# Reading a nanobody interface on the ribonuclease VapC

The target is the ribonuclease VapC from Cytophagales, or possibly one domain of it: MNQYLLDTNICIHYLKGDFDLKKKVRQIGRINCYISEITIAELLFGVENSAPARYQENLKRARKFELAFSAQTLPTVTGFSIYAREKARLRRLGRVIGEFDLLIGSTALRYGLTLVTRNTKDFENLAGIQLENWIDH

The starting binder is a nanobody of 118 residues: QVKLEESGGGLVQAGGSLRLSCAASGRTFILFAMGWFRQTPGKERELVAAIILIIGRTHYADSVKGRFTISRDNAKSTVYLQMNSLKPEDTAVYYCAAETIYGRWDYWGPGTQVTVSS

Predicted structure:
Amino acid sequence: MNQYLLDTNICIHYLKGDFDLKKKVRQIGRINCYISEITIAELLFGVENSAPARYQENLKRARKFELAFSAQTLPTVTGFSIYAREKARLRRLGRVIGEFDLLIGSTALRYGLTLVTRNTKDFENLAGIQLENWIDH
Amino acid sequence: QVKLEESGGGLVQAGGSLRLSCAASGRTFILFAMGWFRQTPGKERELVAAIILIIGRTHYADSVKGRFTISRDNAKSTVYLQMNSLKPEDTAVYYCAAETIYGRWDYWGPGTQVTVSS
Repeated sequence: MNQYLLDTNICIHYLKGDFDLKKKVRQIGRINCYISEITIAELLFGVENSAPARYQENLKRARKFELAFSAQTLPTVTGFSIYAREKARLRRLGRVIGEFDLLIGSTALRYGLTLVTRNTKDFENLAGIQLENWIDH
Repeated sequence: QVKLEESGGGLVQAGGSLRLSCAASGRTFILFAMGWFRQTPGKERELVAAIILIIGRTHYADSVKGRFTISRDNAKSTVYLQMNSLKPEDTAVYYCAAETIYGRWDYWGPGTQVTVSS
């Protein structure tokens, strides 16, 4: 059975009910879908950056997601060695990747997970990464 | 920083079964995977089975596939090796080992003898 790491954008769409992602996750099984601690941080940032009138509802939704995926949330520390190696390698090649994306992709590599993302181009330069786009095609 | 303690070894007739246990203590949060290696005199240690602790993915040596099952109980920081349909060639010292988040098998138990008689 394939196991997946969902990037933050996929998790946002999942929470919104977009693109039949809840059906997709149900078909694959939630136990096979992991997230990074970085995704939790990014969701909480989105809550803090939201309009005051929506803050409490957004916080409640984010906390519910965090609880629902708590057994599926992977520690970022496990990817640090790959992160350091890939960051140094990509810097030498003059290539830029966002720090959070690099940490998320490095976690996927450490665990041998297929990274699910809408923006496969953002991750394609990570050596050995397996990518799927569950939204476009 | 991490201590591994095996139990469950012994003498068994061919075709029989044994269950090995390995409890980890100390700074177990640095562990990525645990597994079992075995060694006969004059030969290198070989990996028998391993499990990635958080995600539960397993790996087995070809010689034990279908006969041995590795499992874990993360609440107890313990892994198990269920060894079925044992053969005389399974006779070895079995070592519990742990791979760190840095990708190294740095922690080893003292080993437990498994002897399979014909």

The site on the target takes in helical stretches bearing Val77 to Ile82, Arg85, Arg110 and Tyr111. Beside them lie Gln3 on a strand and the loop residues Tyr34, Leu74, Pro75, Gly112 and Leu113. The nanobody meets this surface with its three binding loops, CDR1, CDR2 and CDR3. Residues are numbered sequentially along each chain, without an antibody numbering scheme.

Every structure and binding effect described here is computed, and none is measured. Each candidate is made from the best design so far and compared with it.

## Across the three binding loops

What happens with threonine in place of Phe32, a CDR1 residue that rests against the target's Arg110 and Tyr111?

Prediction: The candidate scores far below the starting design, and no reliable bound arrangement emerges. Threonine is small and partly polar, so it probably cannot replace the broad surface that a phenyl ring offers those two large side chains.

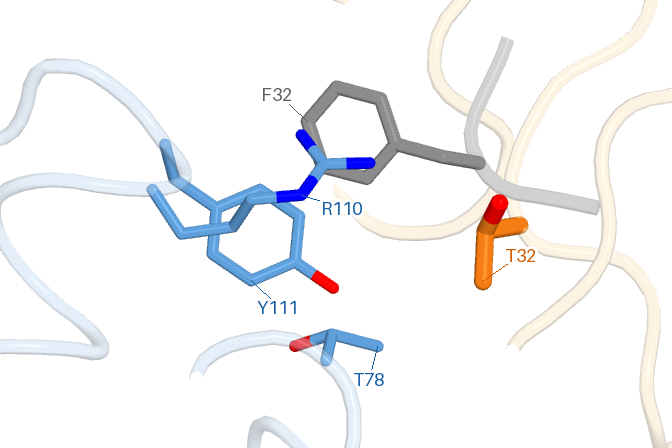
Threonine in place of Phe32 near the target's Thr78, Arg110 and Tyr111, with the old side chain gray, the new one orange and target residues blue. The close-ups each come from a single predicted structure, whose polar contacts are dashed; only those that persist from model to model count as bonds in the text.

In CDR2, Arg57 hydrogen-bonds to the target's Gln3 and to the backbone of Tyr111 and Gly112. How does glutamine in place of Arg57 fare?

Prediction: It scores below the starting design. Glutamine only grazes Gln3 and Tyr111, and the hydrogen bonds disappear. It likely lacks the reach and the multiple donors of arginine's guanidinium group.

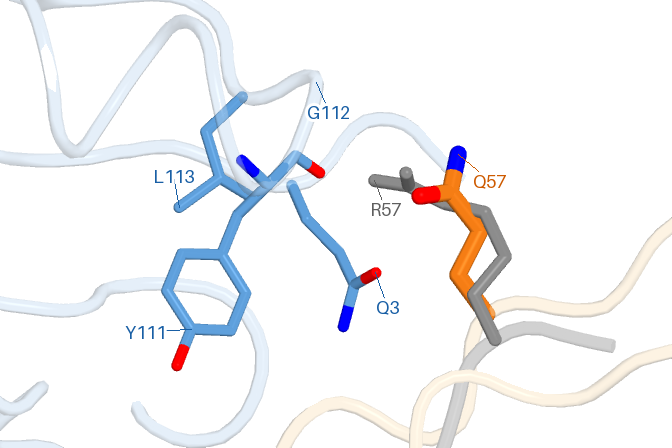
Glutamine in place of Arg57, with the target's Gln3, Tyr111, Gly112 and Leu113.

Tyr102 in CDR3 has no lasting contact with the target. What is the effect of methionine in place of Tyr102?

Prediction: The two designs score about level. Methionine makes no steady contact either, which suggests that this side chain contributes little here. The starting design is kept.

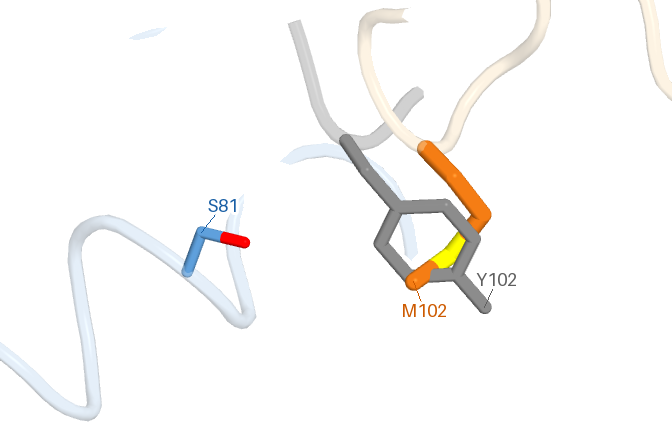
Methionine in place of Tyr102, with the target's Ser81.

## CDR2 and the surface around the target's Tyr111

Ile54 in CDR2 leans on the target's Pro75. What follows from alanine in place of Ile54?

Prediction: This candidate scores above the starting design and becomes the best design so far. Alanine only brushes the target's Tyr34, Leu74 and Tyr111, while the binder's neighboring Ile55 gains contact with Gln3. Removing a branched side chain may let the loop settle more comfortably against the target.

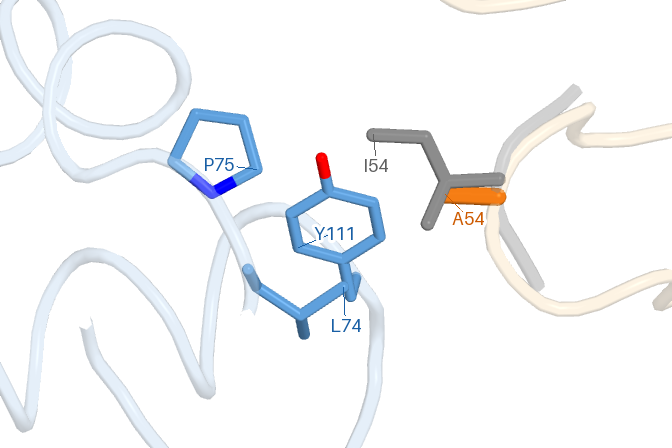
Alanine in place of Ile54, with the target's Leu74, Pro75 and Tyr111.

How does the design respond to tyrosine in place of Ile52, a CDR2 residue that lies against the target's Tyr111?

Prediction: It scores far below the best design so far, and the model cannot place the binder with confidence. A long, rigid ring with a polar tip may not fit the space that isoleucine fills.

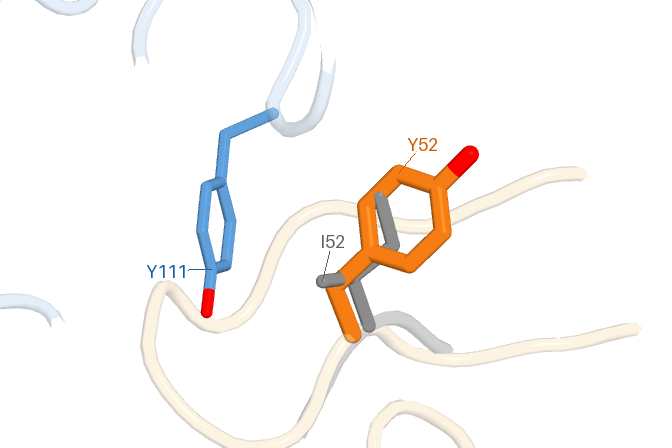
Tyrosine in place of Ile52, with the target's Tyr111.

The binder's Phe32 contacts the target's Arg110 and Tyr111. Its Ile55 touches Gln3, Tyr34, Leu74 and Tyr111, and bonds to Gln3 through its backbone. What comes of tyrosine in place of Phe32 together with valine in place of Ile55?

Prediction: The pair scores below the best design so far. Tyr32 keeps the ring contacts and adds a hydrogen bond to the Arg110 backbone. Val55 makes backbone hydrogen bonds to Gln3 and Tyr34, but packs only against Tyr34 and Tyr111. The binder also loses the salt bridge from Glu99 to Arg110 and the bond from Arg57 to Gly112. These losses may outweigh the new bonds, though neither mutation can be blamed alone.

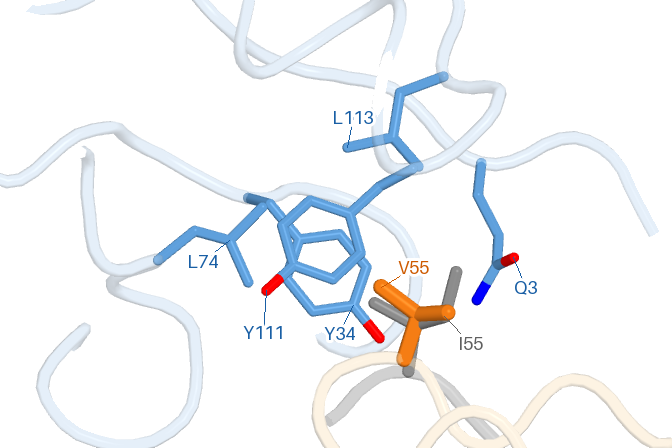
Valine in place of Ile55, with the target's Gln3, Tyr34, Leu74, Tyr111 and Leu113.

Ile52 sits against the target's Tyr111, and Ala54 lightly touches Tyr34, Leu74 and Tyr111. What about lysine in place of Ile52 plus phenylalanine in place of Ala54?

Prediction: The result scores far below the best design so far, with no dependable binding geometry. A charge in a nonpolar contact could be responsible, as could a bulky ring in a tight spot. This candidate cannot separate the two.

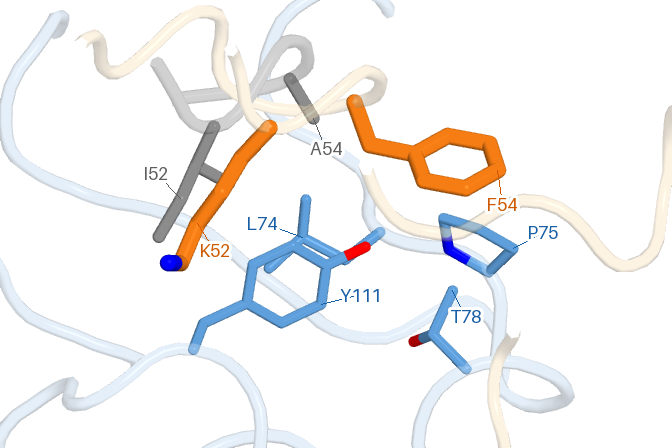
Lysine in place of Ile52 and phenylalanine in place of Ala54, with the target's Leu74, Pro75, Thr78 and Tyr111.

Ile55 nestles among the target's Gln3, Tyr34, Leu74 and Tyr111. Where does tyrosine in place of Ile55 leave the design?

Prediction: It scores far below the best design so far, and the complex is too uncertain for its contacts to be read. Isoleucine is already closely surrounded, so a larger ring probably finds no room.

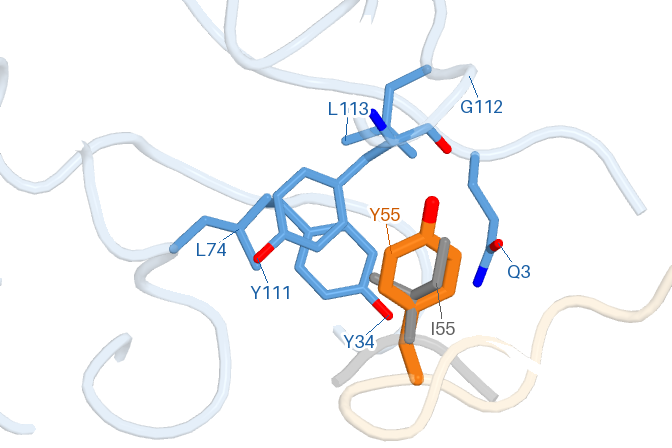
Tyrosine in place of Ile55, with the target's Gln3, Tyr34, Leu74, Tyr111, Gly112 and Leu113.

## CDR3 and the target's helices

Ile101 in CDR3 makes nonpolar contact with the target's Val77 and Thr78. What does serine in place of Ile101 do?

Prediction: The candidate scores above the best design so far and takes over, carrying Ala54 with it. Serine still touches Thr78, hydrogen-bonds to the backbone of Thr78, Phe80 and Ser81, and makes further bonds to Ser81. The binder's Phe32 now reaches Thr78, and the backbone of Thr100 bonds to Arg110, although Ile55 loses Gln3 and Arg57 loses Gly112. A small polar side chain seems to suit the exposed backbone here.

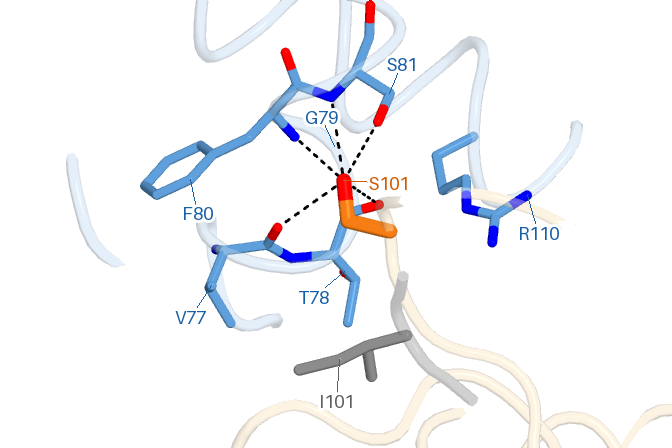
Serine in place of Ile101, with the target's Val77 through Ser81 and Arg110.

In the same loop, Thr100 bonds through its backbone to the target's Arg110, while Gly103 has no stable contact. How does glutamate in place of both Thr100 and Gly103 compare?

Prediction: It scores above the best design so far, and both mutations are carried forward. Glu100 preserves the backbone bond, and Glu103 forms salt bridges with the target's Arg85 and Arg110. Ser101 gives up hydrogen bonds to Thr78 and Ser81. Pairing negative charge with two arginines is a plausible source of the gain, but neither glutamate is tested alone.

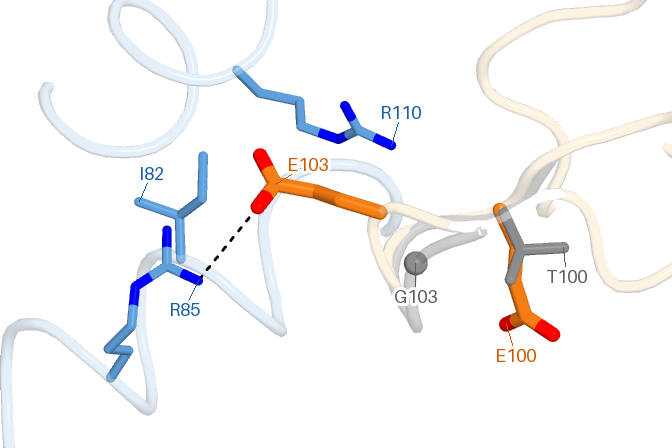
Glutamate in place of Thr100 and Gly103, with the target's Ile82, Arg85 and Arg110.

With the glutamates present, the binder's Ser101 simply rests on the target's Thr78. What happens on returning to isoleucine in place of Ser101?

Prediction: This version scores far below the best design so far. Isoleucine touches Val77 and Thr78 and makes a backbone hydrogen bond to Ser81, so the contacts do not explain the drop. Its bulk may keep CDR3 from seating well.

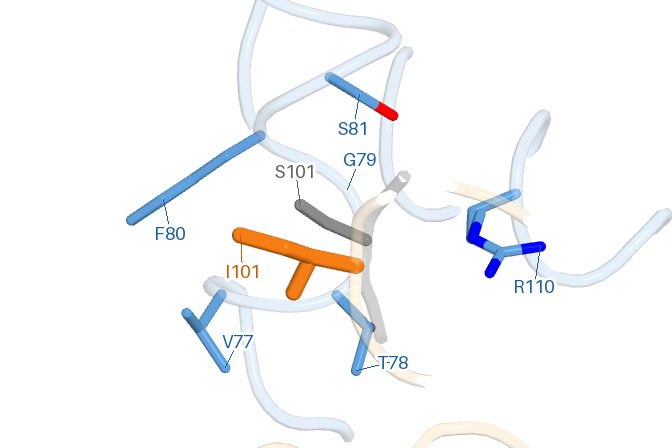
Isoleucine in place of Ser101, with the target's Val77 through Ser81 and Arg110.

## The target's Gln3, Val77 and Tyr111

The binder's Arg57 now hydrogen-bonds to the target's Gln3 and the Tyr111 backbone. What is the effect of lysine in place of Arg57?

Prediction: Lysine scores below arginine and makes no persistent contact. The positive charge is unchanged, so the shape and hydrogen bonding of the guanidinium group appear to be what matter.

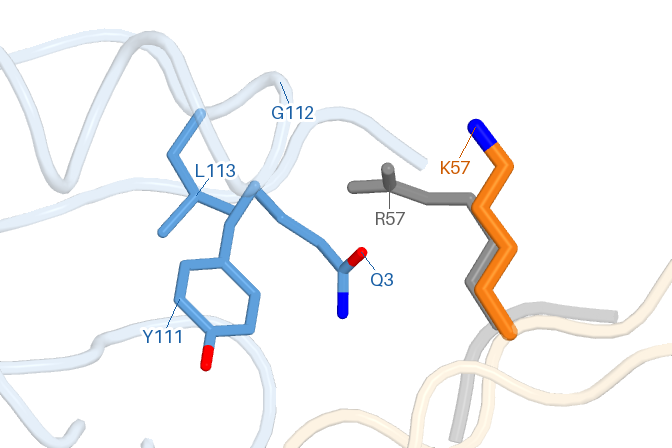
Lysine in place of Arg57, with the target's Gln3, Tyr111, Gly112 and Leu113.

What if lysine in place of Arg57 is combined with isoleucine in place of Ser101, changing the binder's links to Gln3, Tyr111 and Thr78 at once?

Prediction: The combination scores far below the best design so far. Lys57 bonds only to the target's Gly112 backbone. Ile101 touches Val77 and Thr78 and bonds through its backbone to Arg110, while the binder's Glu103 loses its salt bridge to that arginine. Each mutation is unfavorable alone, and neither rescues the other.

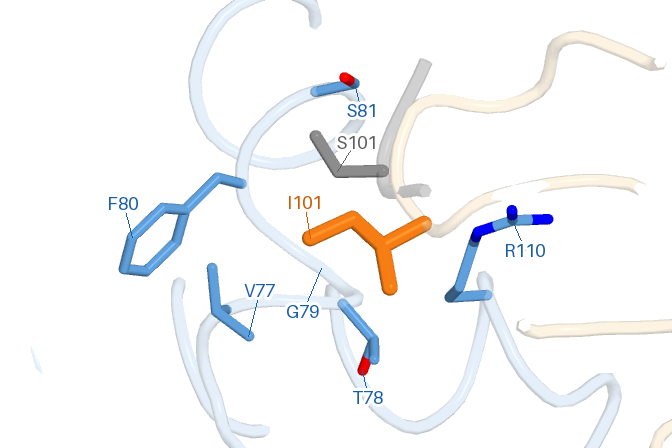
Isoleucine in place of Ser101, with the target's Val77 through Ser81 and Arg110.

How does asparagine in place of Arg57, the binder's link to Gln3 and the Tyr111 backbone, turn out?

Prediction: It scores below the best design so far. Asparagine keeps a bond to Gln3 but not to Tyr111, probably because it is too short to span both. In CDR3, Tyr102 gains contact with the target's Ile82 and Arg110, but Ser101 leaves Thr78 and Glu103 loses both salt bridges, suggesting a wider shift of the binder.

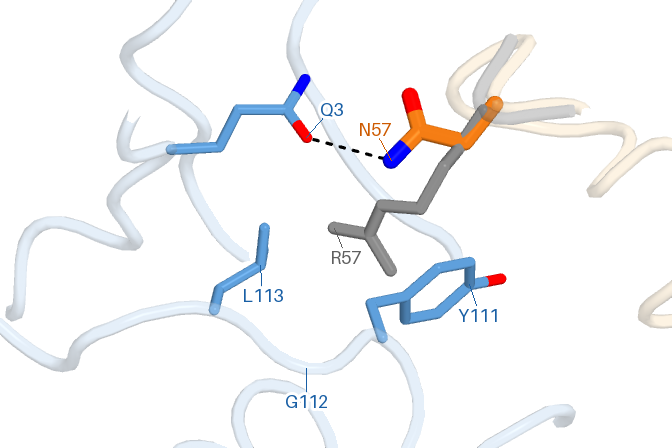
Asparagine in place of Arg57, with the target's Gln3, Tyr111, Gly112 and Leu113.

Phe29 in CDR1 only skims the target's Val77, while Arg57 bonds to Gln3 and Tyr111. What results from serine in place of Phe29 with lysine in place of Arg57?

Prediction: The candidate scores below the best design so far. Ser29 has no steady contact, and Lys57 merely lies against Gly112. The binder's Ile55 and Tyr102 gain contacts, but Ala54, Glu100 and Ser101 lose theirs. Lysine alone is already unfavorable, so the role of Ser29 remains unclear.

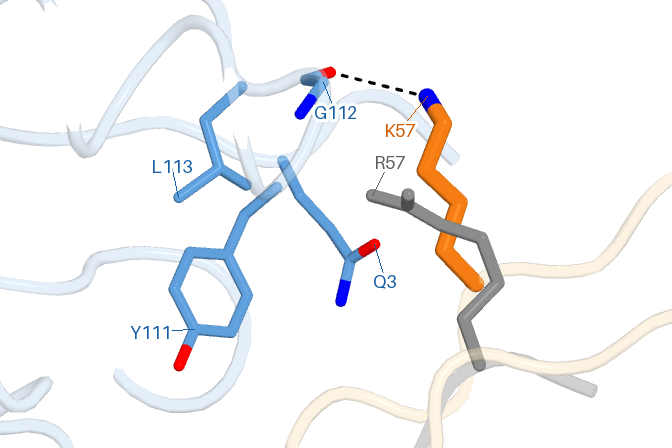
Lysine in place of Arg57, with the target's Gln3, Tyr111, Gly112 and Leu113.

Ile30 in CDR1 brushes the target's Val77 and Thr78, and Ser101 sits on Thr78. What about serine in place of Ile30 with isoleucine in place of Ser101?

Prediction: Together they score far below the best design so far. Ser30 makes no lasting contact, while Ile101 again touches Val77 and Thr78 and bonds through its backbone to Arg110. The binder's Arg57 regains Gly112, but Glu103 loses Arg110. Ile101 alone causes a large drop, so it could account for this one.

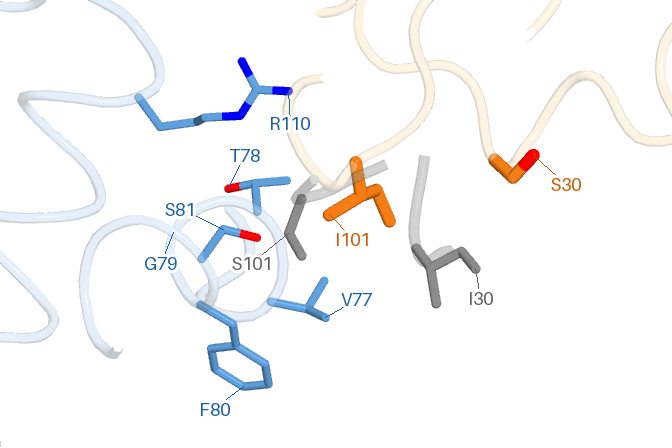
Serine in place of Ile30 and isoleucine in place of Ser101, with the target's Val77 through Ser81 and Arg110.

The binder's Ala54 now rests against the target's Tyr111. How does valine in place of Ala54 fare?

Prediction: Valine scores below alanine, and it contacts Leu74 instead of Tyr111. As with the original isoleucine, a branched side chain may hold the loop away from its preferred position.

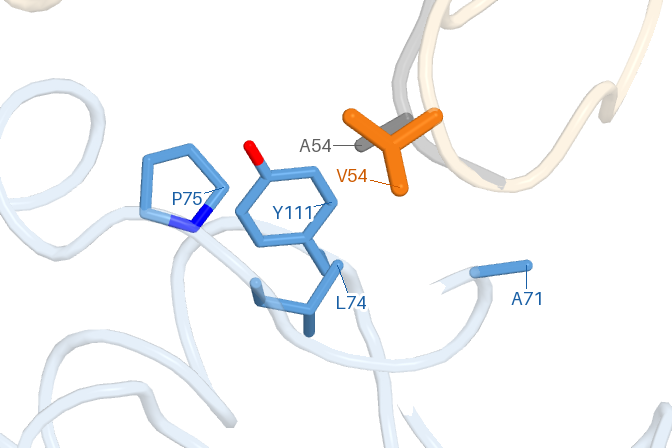
Valine in place of Ala54, with the target's Ala71, Leu74, Pro75 and Tyr111.

## What this surface wants from a binder

The best design overall carries alanine in place of Ile54, serine in place of Ile101, and glutamate in place of Thr100 and Gly103. It scores far above the starting design, and its interface is predicted with confidence.

Its sequence is: QVKLEESGGGLVQAGGSLRLSCAASGRTFILFAMGWFRQTPGKERELVAAIILAIGRTHYADSVKGRFTISRDNAKSTVYLQMNSLKPEDTAVYYCAAEESYERWDYWGPGTQVTVSS

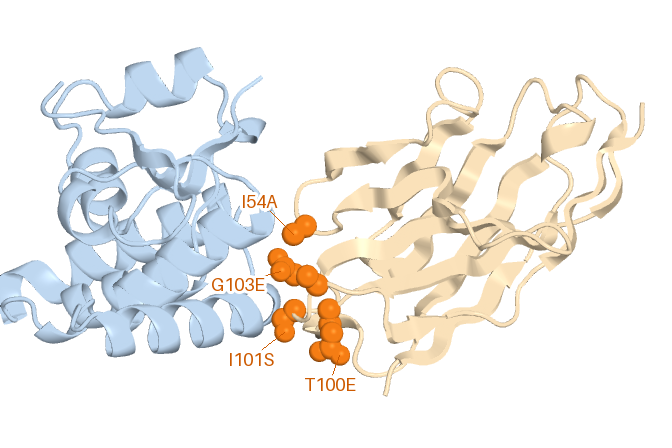
The whole final complex, with the target pale blue, the binder pale orange and the side chains that differ from the start as orange spheres.

The predictions favor a snug nonpolar cluster around the target's Tyr111, formed by the binder's Phe32, Ile52, Ala54 and Ile55. Position 32 suits an aromatic ring, which also covers Thr78 and Arg110. Positions 52 and 55 suit isoleucine, and position 54 does best when small. Arginine at 57 outperforms every alternative tried, bonding to both Gln3 and the Tyr111 backbone.

In CDR3, the predictions favor a small polar residue at 101 and acidic residues facing the target's arginines. Glu99 pairs with Arg110, Glu103 pairs with Arg85 and Arg110, and Glu100 contributes a backbone bond. Position 102, which touches Ser81 in the final model, tolerates methionine in the starting design.

The changes predicted to be worth avoiding are threonine at 32, tyrosine at 52 or 55, branched side chains at 54, glutamine, asparagine or lysine at 57, and isoleucine at 101.